Scientist: The target is the endoribonuclease VapD from Pseudomonadota: MFAIAFDLVVADTTKNHPKGVAQAYADIRNTLTRFGFEWRQGSLYTTDKDDLANLFAAIMALKALPWFPASVRDIRAFKIEHWSDFTTLVKN

The starting antibody Fv, numbered sequentially along each chain, is: VH: QVQLVQSGAEVKKPGASVKVSCKASGYTFADYFMHWVRQAPGQGLEWMGYIYPKYNIIKYNEKFKGKATMTSDTSASTAYMELSSLRSDDTAVYYCAREDIAGGFALDYWGQGTTVTVSS VL: DIVMTQSPSTLSASVGDRVTITCKASQSVLATLAWYQQKPGKAPKLLISDADDLESGVPSRFSGSGSGTEFTLTISSLQPDDFATYFCQQYFYLPMTFGQGTKLEIK

Predicted starting complex, target first:
């Protein structure tokens, strides 16, 4: 399972994205979901695809967004064995 | 210069299958998502799903899972959609349409459409 | 699924008129909306992406506006070539969904 985590610089994203920061996050979500990544929380996405070429293609698709290279603070990917959601457990 | 040319009209009986082709030219076929959209007679447009040829990434609208099968042949720059177990309510015009993620997520180029008629 | 509702369903107008077509989403799609023109027996043609971005080669008399749940396509001075059916489409959520269409007819 691969994960992608990123941070946007809000000031740069506001300057560089013609429709604002909320649309910028939506564009990232739309890009990553095309490559089989699912939103988990914040800027964290995961995929069950065990394919480095697919991961690289997703990263390159984000790079191709005209506003993204100048607005991203960092973007990292890592391989994980498991993902678990403890929200219900903690809130109850 | 971007052009999508679809296969010709088909008349089928219920229970048959049909395979519609969409041949792309004027761009790098493998680098763009190809969508399929249907339009029943006198009706609006309905999104069926997409394929990304480079990595064979396929997403179906849940309504068409089991009905439609999307494939591609990168060496022929051609996308395909097969409809199985045809029924009269599968009668529609079927369009292929290109999406450029980098240029926006809208469908910027469309094929001319393929009319599929299912009648007894 | 996001329901896209267009109004009016049919619009009668004369050459030179300013016309407005409205599209309402059942929940916010931000600016993630396109407008298409379709003539009888033809494929849809993309006019506007991202609510207000005019596609290359589309006449400047076409414009789009809106965000969230309500969007407008405007033709500032209607030409004979503009008599067609117009569709809005959201691509914020999958499945992508289209409005039912607005048929623009000559008066």

Colleague: The structures are predictions, and every binding outcome is computed from them rather than measured.

Scientist: The first trial changes VH Y to D at position 50 and VH E to R at position 99. The tyrosine rests against target R34, and the glutamate forms a salt bridge with it. What happens?

Colleague: Predicted binding is far weaker. No reliable pose emerges, so the new contacts are unknown. An arginine facing R34 probably repels it, though losing the tyrosine may also matter. The starting design remains the baseline.

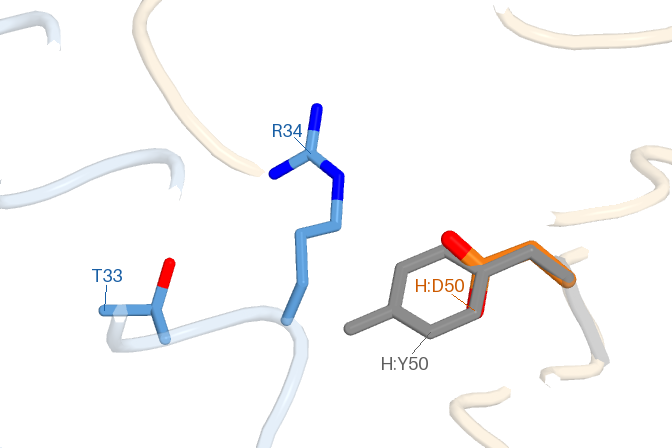
VH Y to D at position 50, overlaid on the earlier pose near target T33 and R34, with the old side chain gray, the new one orange and target residues blue. Here and below, any dashes link polar atoms that lie close in one sampled model; the discussion ignores those that don't recur across predictions.

Scientist: What about VH I to V at position 101? The isoleucine lies against target T31 and R34.

Colleague: That gives a poorer predicted binder. Valine makes no consistent contact with the target, which suggests that isoleucine's extra carbon is needed to reach this helix.

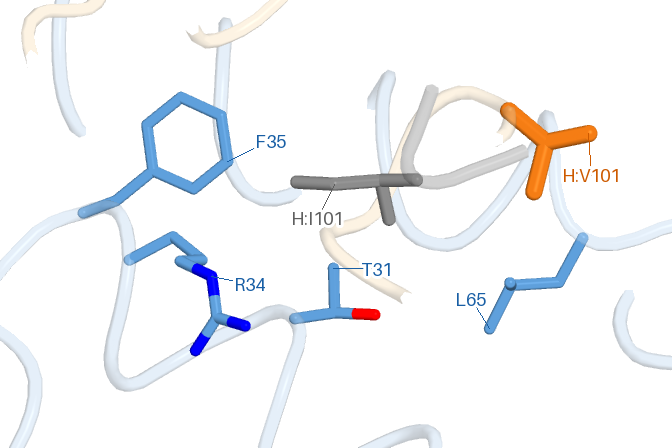
VH I to V at position 101, with target T31, R34, F35 and L65.

Scientist: VL F92 sits against target A26. How does F to W at position 92 fare?

Colleague: Predicted binding is weaker. Tryptophan keeps the A26 contact and adds packing and a backbone hydrogen bond with target R29, so the contacts don't explain the decline.

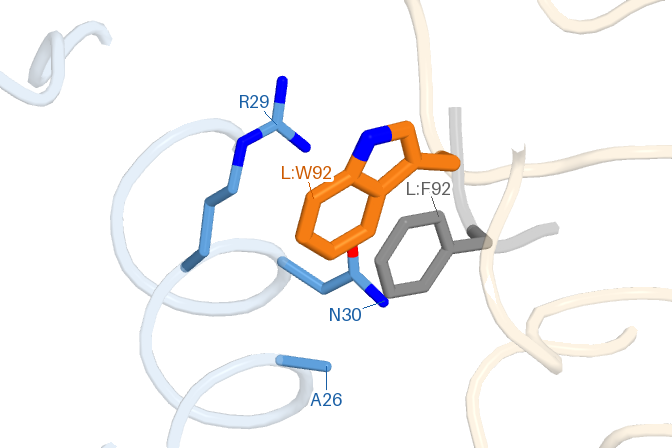
VL F to W at position 92, with target A26, R29 and N30.

Scientist: Next come VH E to D at position 99, the salt bridge partner of target R34, and VL L to E at position 30, which touches target A22 and Q23.

Colleague: The pair makes a much poorer predicted binder, with no dependable pose. Aspartate may be too short to pair well with R34, and glutamate puts a charge where leucine offers nonpolar packing. Either could be responsible.

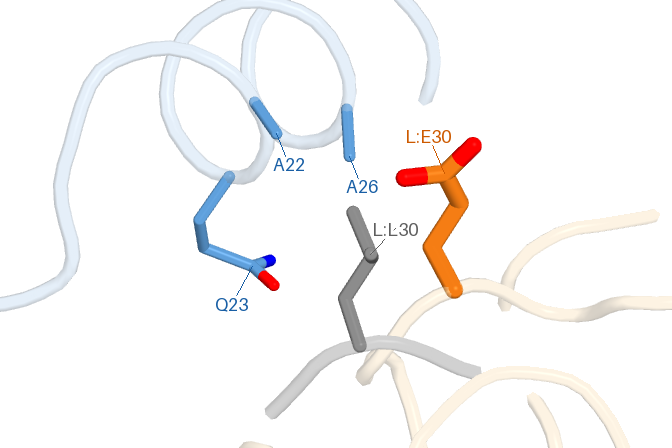
VL L to E at position 30, with target A22, Q23 and A26.

Scientist: And VH I to L at position 57 with VH F to S at position 105? The isoleucine meets target F35, while the phenylalanine covers target D27 and N30.

Colleague: Binding is predicted to weaken. Leucine retains F35 and also reaches target K49, but serine has no stable contact. Losing the aromatic ring is the likelier cause, although the mutations aren't separated.

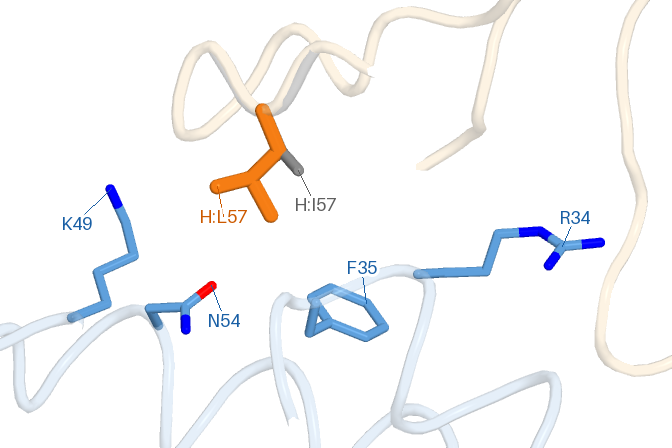
VH I to L at position 57, with target R34, F35, K49 and N54.

Scientist: Another trial pairs VH A to M at position 102 with VL F to I at position 92. The old residues touch target A64 and A26, respectively.

Colleague: It is a poorer predicted binder than the baseline. Methionine still meets only A64, and isoleucine just grazes target A26, R29 and N30. VH I101 also loses contact with target R34. Looser packing at both sites may account for the result.

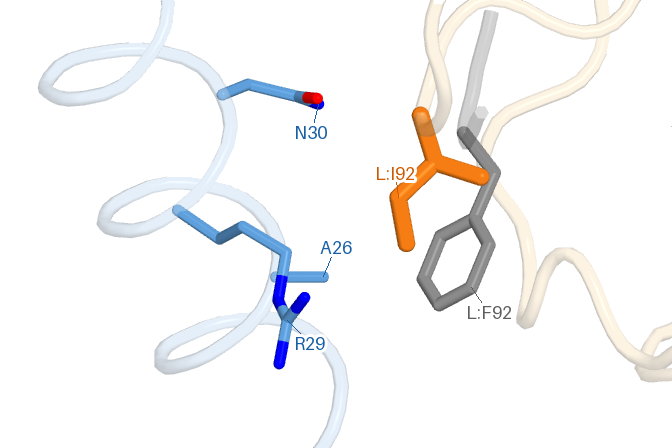
VL F to I at position 92, with target A26, R29 and N30.

Scientist: What of VH I to L at position 101, which contacts target T31 and R34, together with VL F to W at position 92, which contacts target A26?

Colleague: Predicted binding is much weaker, and the complex has no trustworthy pose. The tryptophan alone costs less, so leucine's different branching probably adds to the loss, by itself or in combination.

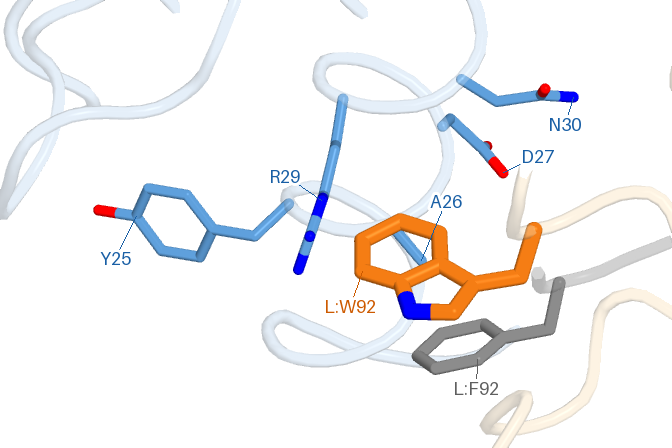
VL F to W at position 92, with target Y25, A26, D27, R29 and N30.

Scientist: Now take VH F to A at position 33 and VL D to N at position 52. The ring lies against target R34 and F35, and the aspartate forms a salt bridge with target K19.

Colleague: The result is weaker predicted binding. Alanine has no lasting contact, and asparagine reduces the salt bridge to a hydrogen bond. VH Y52 gains target R34 and VH Y55 gains target F35 and K49, while VH A102 loses target A64. The gains apparently cannot make up for the combined losses.

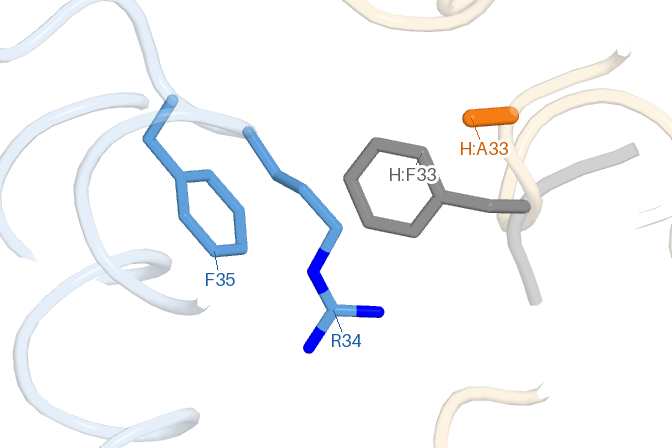
VH F to A at position 33, with target R34 and F35.

Scientist: Suppose VL takes D to Q at both positions 50 and 53. VL D50 only brushes target K19, whereas VL D53 makes a salt bridge with it.

Colleague: Predicted binding is about the same, and the baseline stays. VL Q50 makes a backbone hydrogen bond with K19, while VL Q53 hardly reaches it. The new bond may offset the lost charge pair.

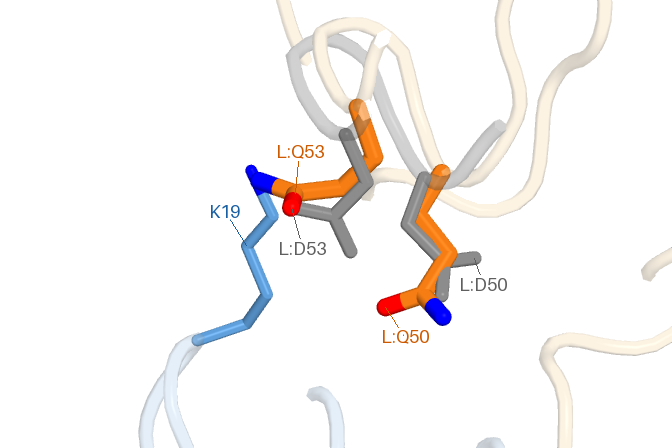
VL D to Q at positions 50 and 53, with target K19.

Scientist: How about VH Y to T at position 55 with VL A to L at position 31? The tyrosine rests on target A53 and A57, and the alanine has a backbone hydrogen bond with target Q23.

Colleague: Predicted binding is stronger, and both mutations enter the baseline. Threonine packs against target N54 and hydrogen bonds to it, while nearby VH I57 gains target K49 and N54. Leucine keeps the backbone bond and adds packing against target K19. A closer fit of the VH loop and added nonpolar contact in VL could each contribute.

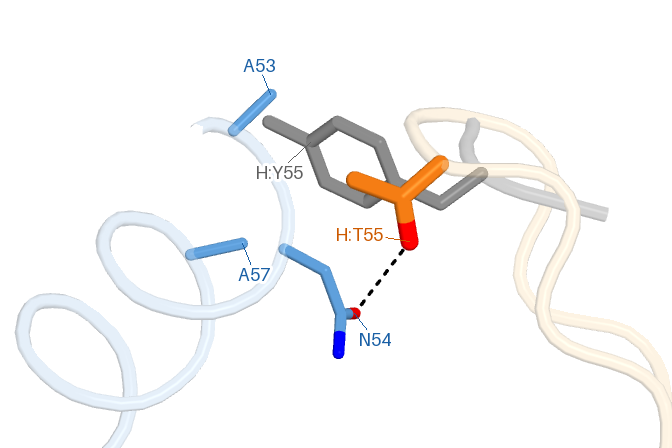
VH Y to T at position 55, with target A53, N54 and A57.

Scientist: On that baseline, VL T32 hydrogen bonds to target Q23. What does T to V at position 32 do?

Colleague: It makes a poorer predicted binder. Valine only skims target Q23, A26 and N30. The hydrogen bonds from VL L31 to target Q23 and from VH T55 to target N54 also disappear. Since valine is close to threonine in shape, the missing hydroxyl is the likely cause.

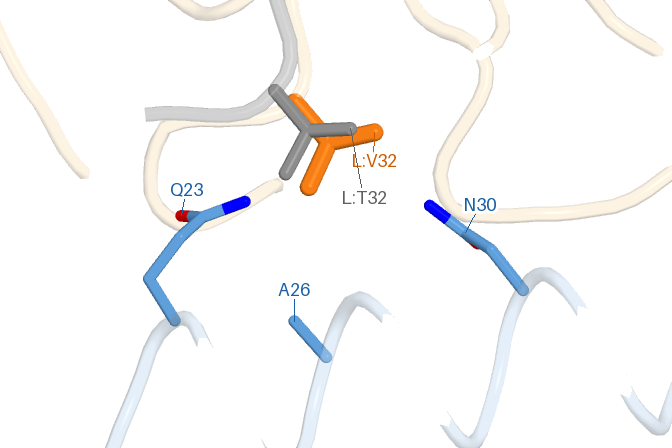
VL T to V at position 32, with target Q23, A26 and N30.

Scientist: And VL D to M at position 53, where the aspartate has its salt bridge to target K19?

Colleague: Predicted binding weakens. Methionine lies against the lysine but cannot pair with its charge. Glutamine also gives up this bridge without an overall cost, perhaps because it stays polar or because the accompanying mutation at VL position 50 compensates.

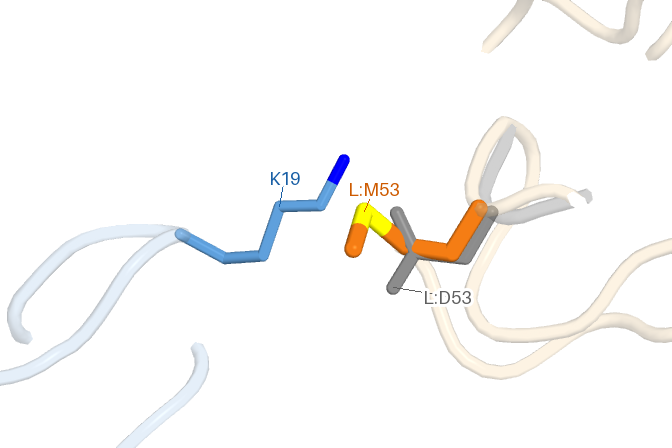
VL D to M at position 53, with target K19.

Scientist: The next trial combines VH F to V at position 33 with VL Y to W at position 91. The phenylalanine contacts target R34 and F35, and the tyrosine has a backbone hydrogen bond with target N30.

Colleague: This is a poorer predicted binder. Valine keeps only R34, and tryptophan touches N30 without the bond. VH T55 shifts from target N54 to R34 and F35, VH Y52 gains R34, and VH Y50 loses its hydrogen bond to the R34 backbone. That rearrangement seems unfavorable, but it can't be assigned to one mutation.

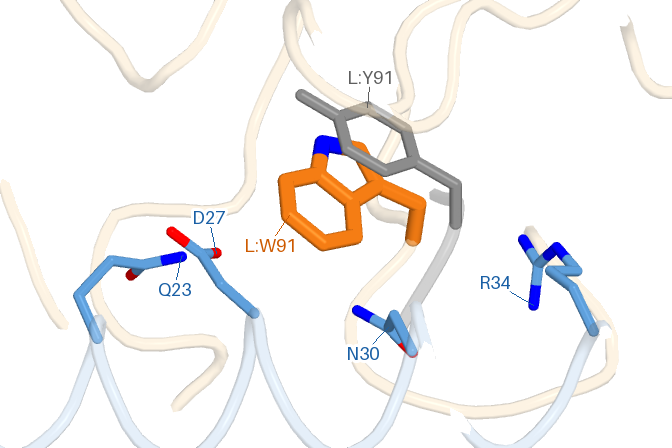
VL Y to W at position 91, with target Q23, D27, N30 and R34.

Scientist: What follows from VH I to V at position 57 and VL T to S at position 32? The isoleucine now touches target F35, K49 and N54, and the threonine hydrogen bonds to target Q23.

Colleague: Together they give a better predicted binder, which becomes the baseline. Valine keeps F35 and K49, and serine hydrogen bonds to both Q23 and target N30. A less crowded hydroxyl may find partners more easily, though valine's share of the gain is unknown.

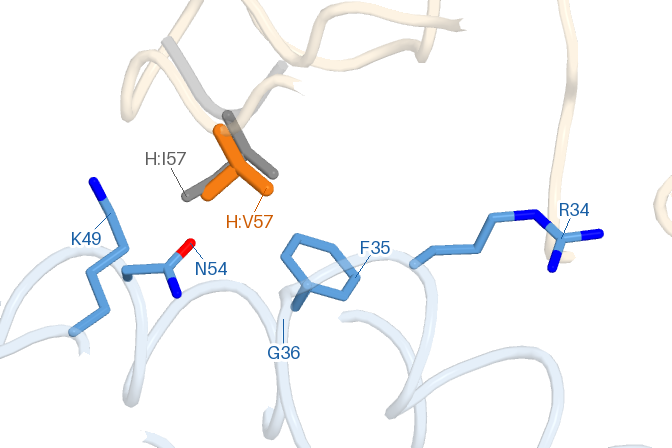
VH I to V at position 57, with target R34, F35, G36, K49 and N54.

Scientist: In this baseline, VL Y91 makes only glancing contact with target N30 and R34. What about Y to N at position 91?

Colleague: Binding is predicted to be stronger, so the mutation is carried forward. Asparagine restores the backbone hydrogen bond with N30. VL L30 regains target A22 and Q23, and VL Y93 meets target R29, although packing is lost between VH A102 and target A64 and between VL L31 and Q23. The smaller side chain may let the VL loops settle against the helix.

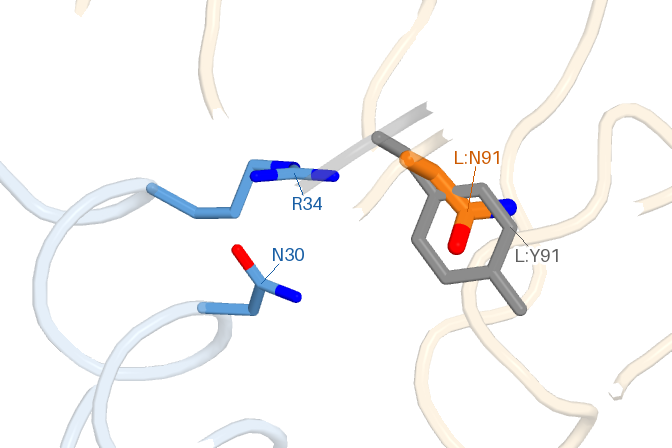
VL Y to N at position 91, with target N30 and R34.

Scientist: Consider VH Y to L at position 52 with VL S to E at position 32. The tyrosine contacts target F35 and A57, and the serine hydrogen bonds to target Q23.

Colleague: Predicted binding is weaker than the baseline's. Leucine keeps only F35. Glutamate still bonds to Q23 but brings its negative charge close to target D27. VL L31 gains packing against Q23, while VL L30 loses target A22 and Q23 and VH T55 loses target A53. Repulsion and reduced packing are both plausible causes.

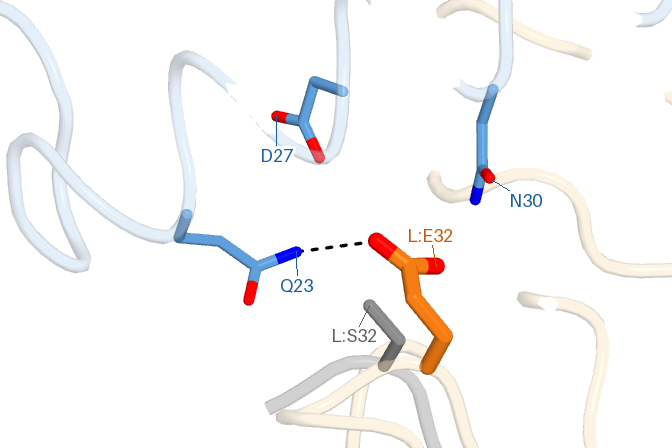
VL S to E at position 32, with target Q23, D27 and N30.

Scientist: Which design comes out best overall?

Colleague: The one carrying VH T55 and V57 with VL L31, S32 and N91. It is a far better predicted binder than the start, with a confidently modelled interface: VH: QVQLVQSGAEVKKPGASVKVSCKASGYTFADYFMHWVRQAPGQGLEWMGYIYPKTNVIKYNEKFKGKATMTSDTSASTAYMELSSLRSDDTAVYYCAREDIAGGFALDYWGQGTTVTVSS VL: DIVMTQSPSTLSASVGDRVTITCKASQSVLLSLAWYQQKPGKAPKLLISDADDLESGVPSRFSGSGSGTEFTLTISSLQPDDFATYFCQQNFYLPMTFGQGTKLEIK

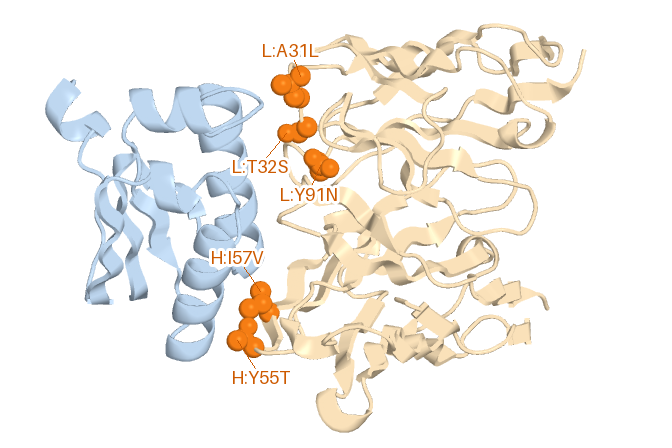
The whole final complex, with the target pale blue, the binder pale orange and the side chains that differ from the start as orange spheres.

Scientist: So what does this target want from a binder?

Colleague: Around target R34 and F35, the predictions favor aromatic rings at VH positions 33, 50 and 52, with glutamate at VH 99 for the salt bridge. Along the same helix, they favor isoleucine at VH 101 and phenylalanine at VH 105 and VL 92. Of these, only VH 101 and VL 92 are tested alone, so the rest are less certain.

They also favor compact residues at several positions: a small hydroxyl side chain at VL 32 for target Q23, asparagine at VL 91 beside target N30, and, on evidence from paired mutations, threonine at VH 55 by target N54 and valine at VH 57. Leucines at VL 30 and 31 supply packing, while aspartates at VL 52 and 53 pair with target K19.

The predictions argue against a positive charge facing target R34, a negative one near target D27, removing the hydroxyl at VL 32, and trimming the large side chains at VH 33, 101 and 105. Extra bulk is no sure gain either, since tryptophan at VL 92 adds contacts and still weakens predicted binding.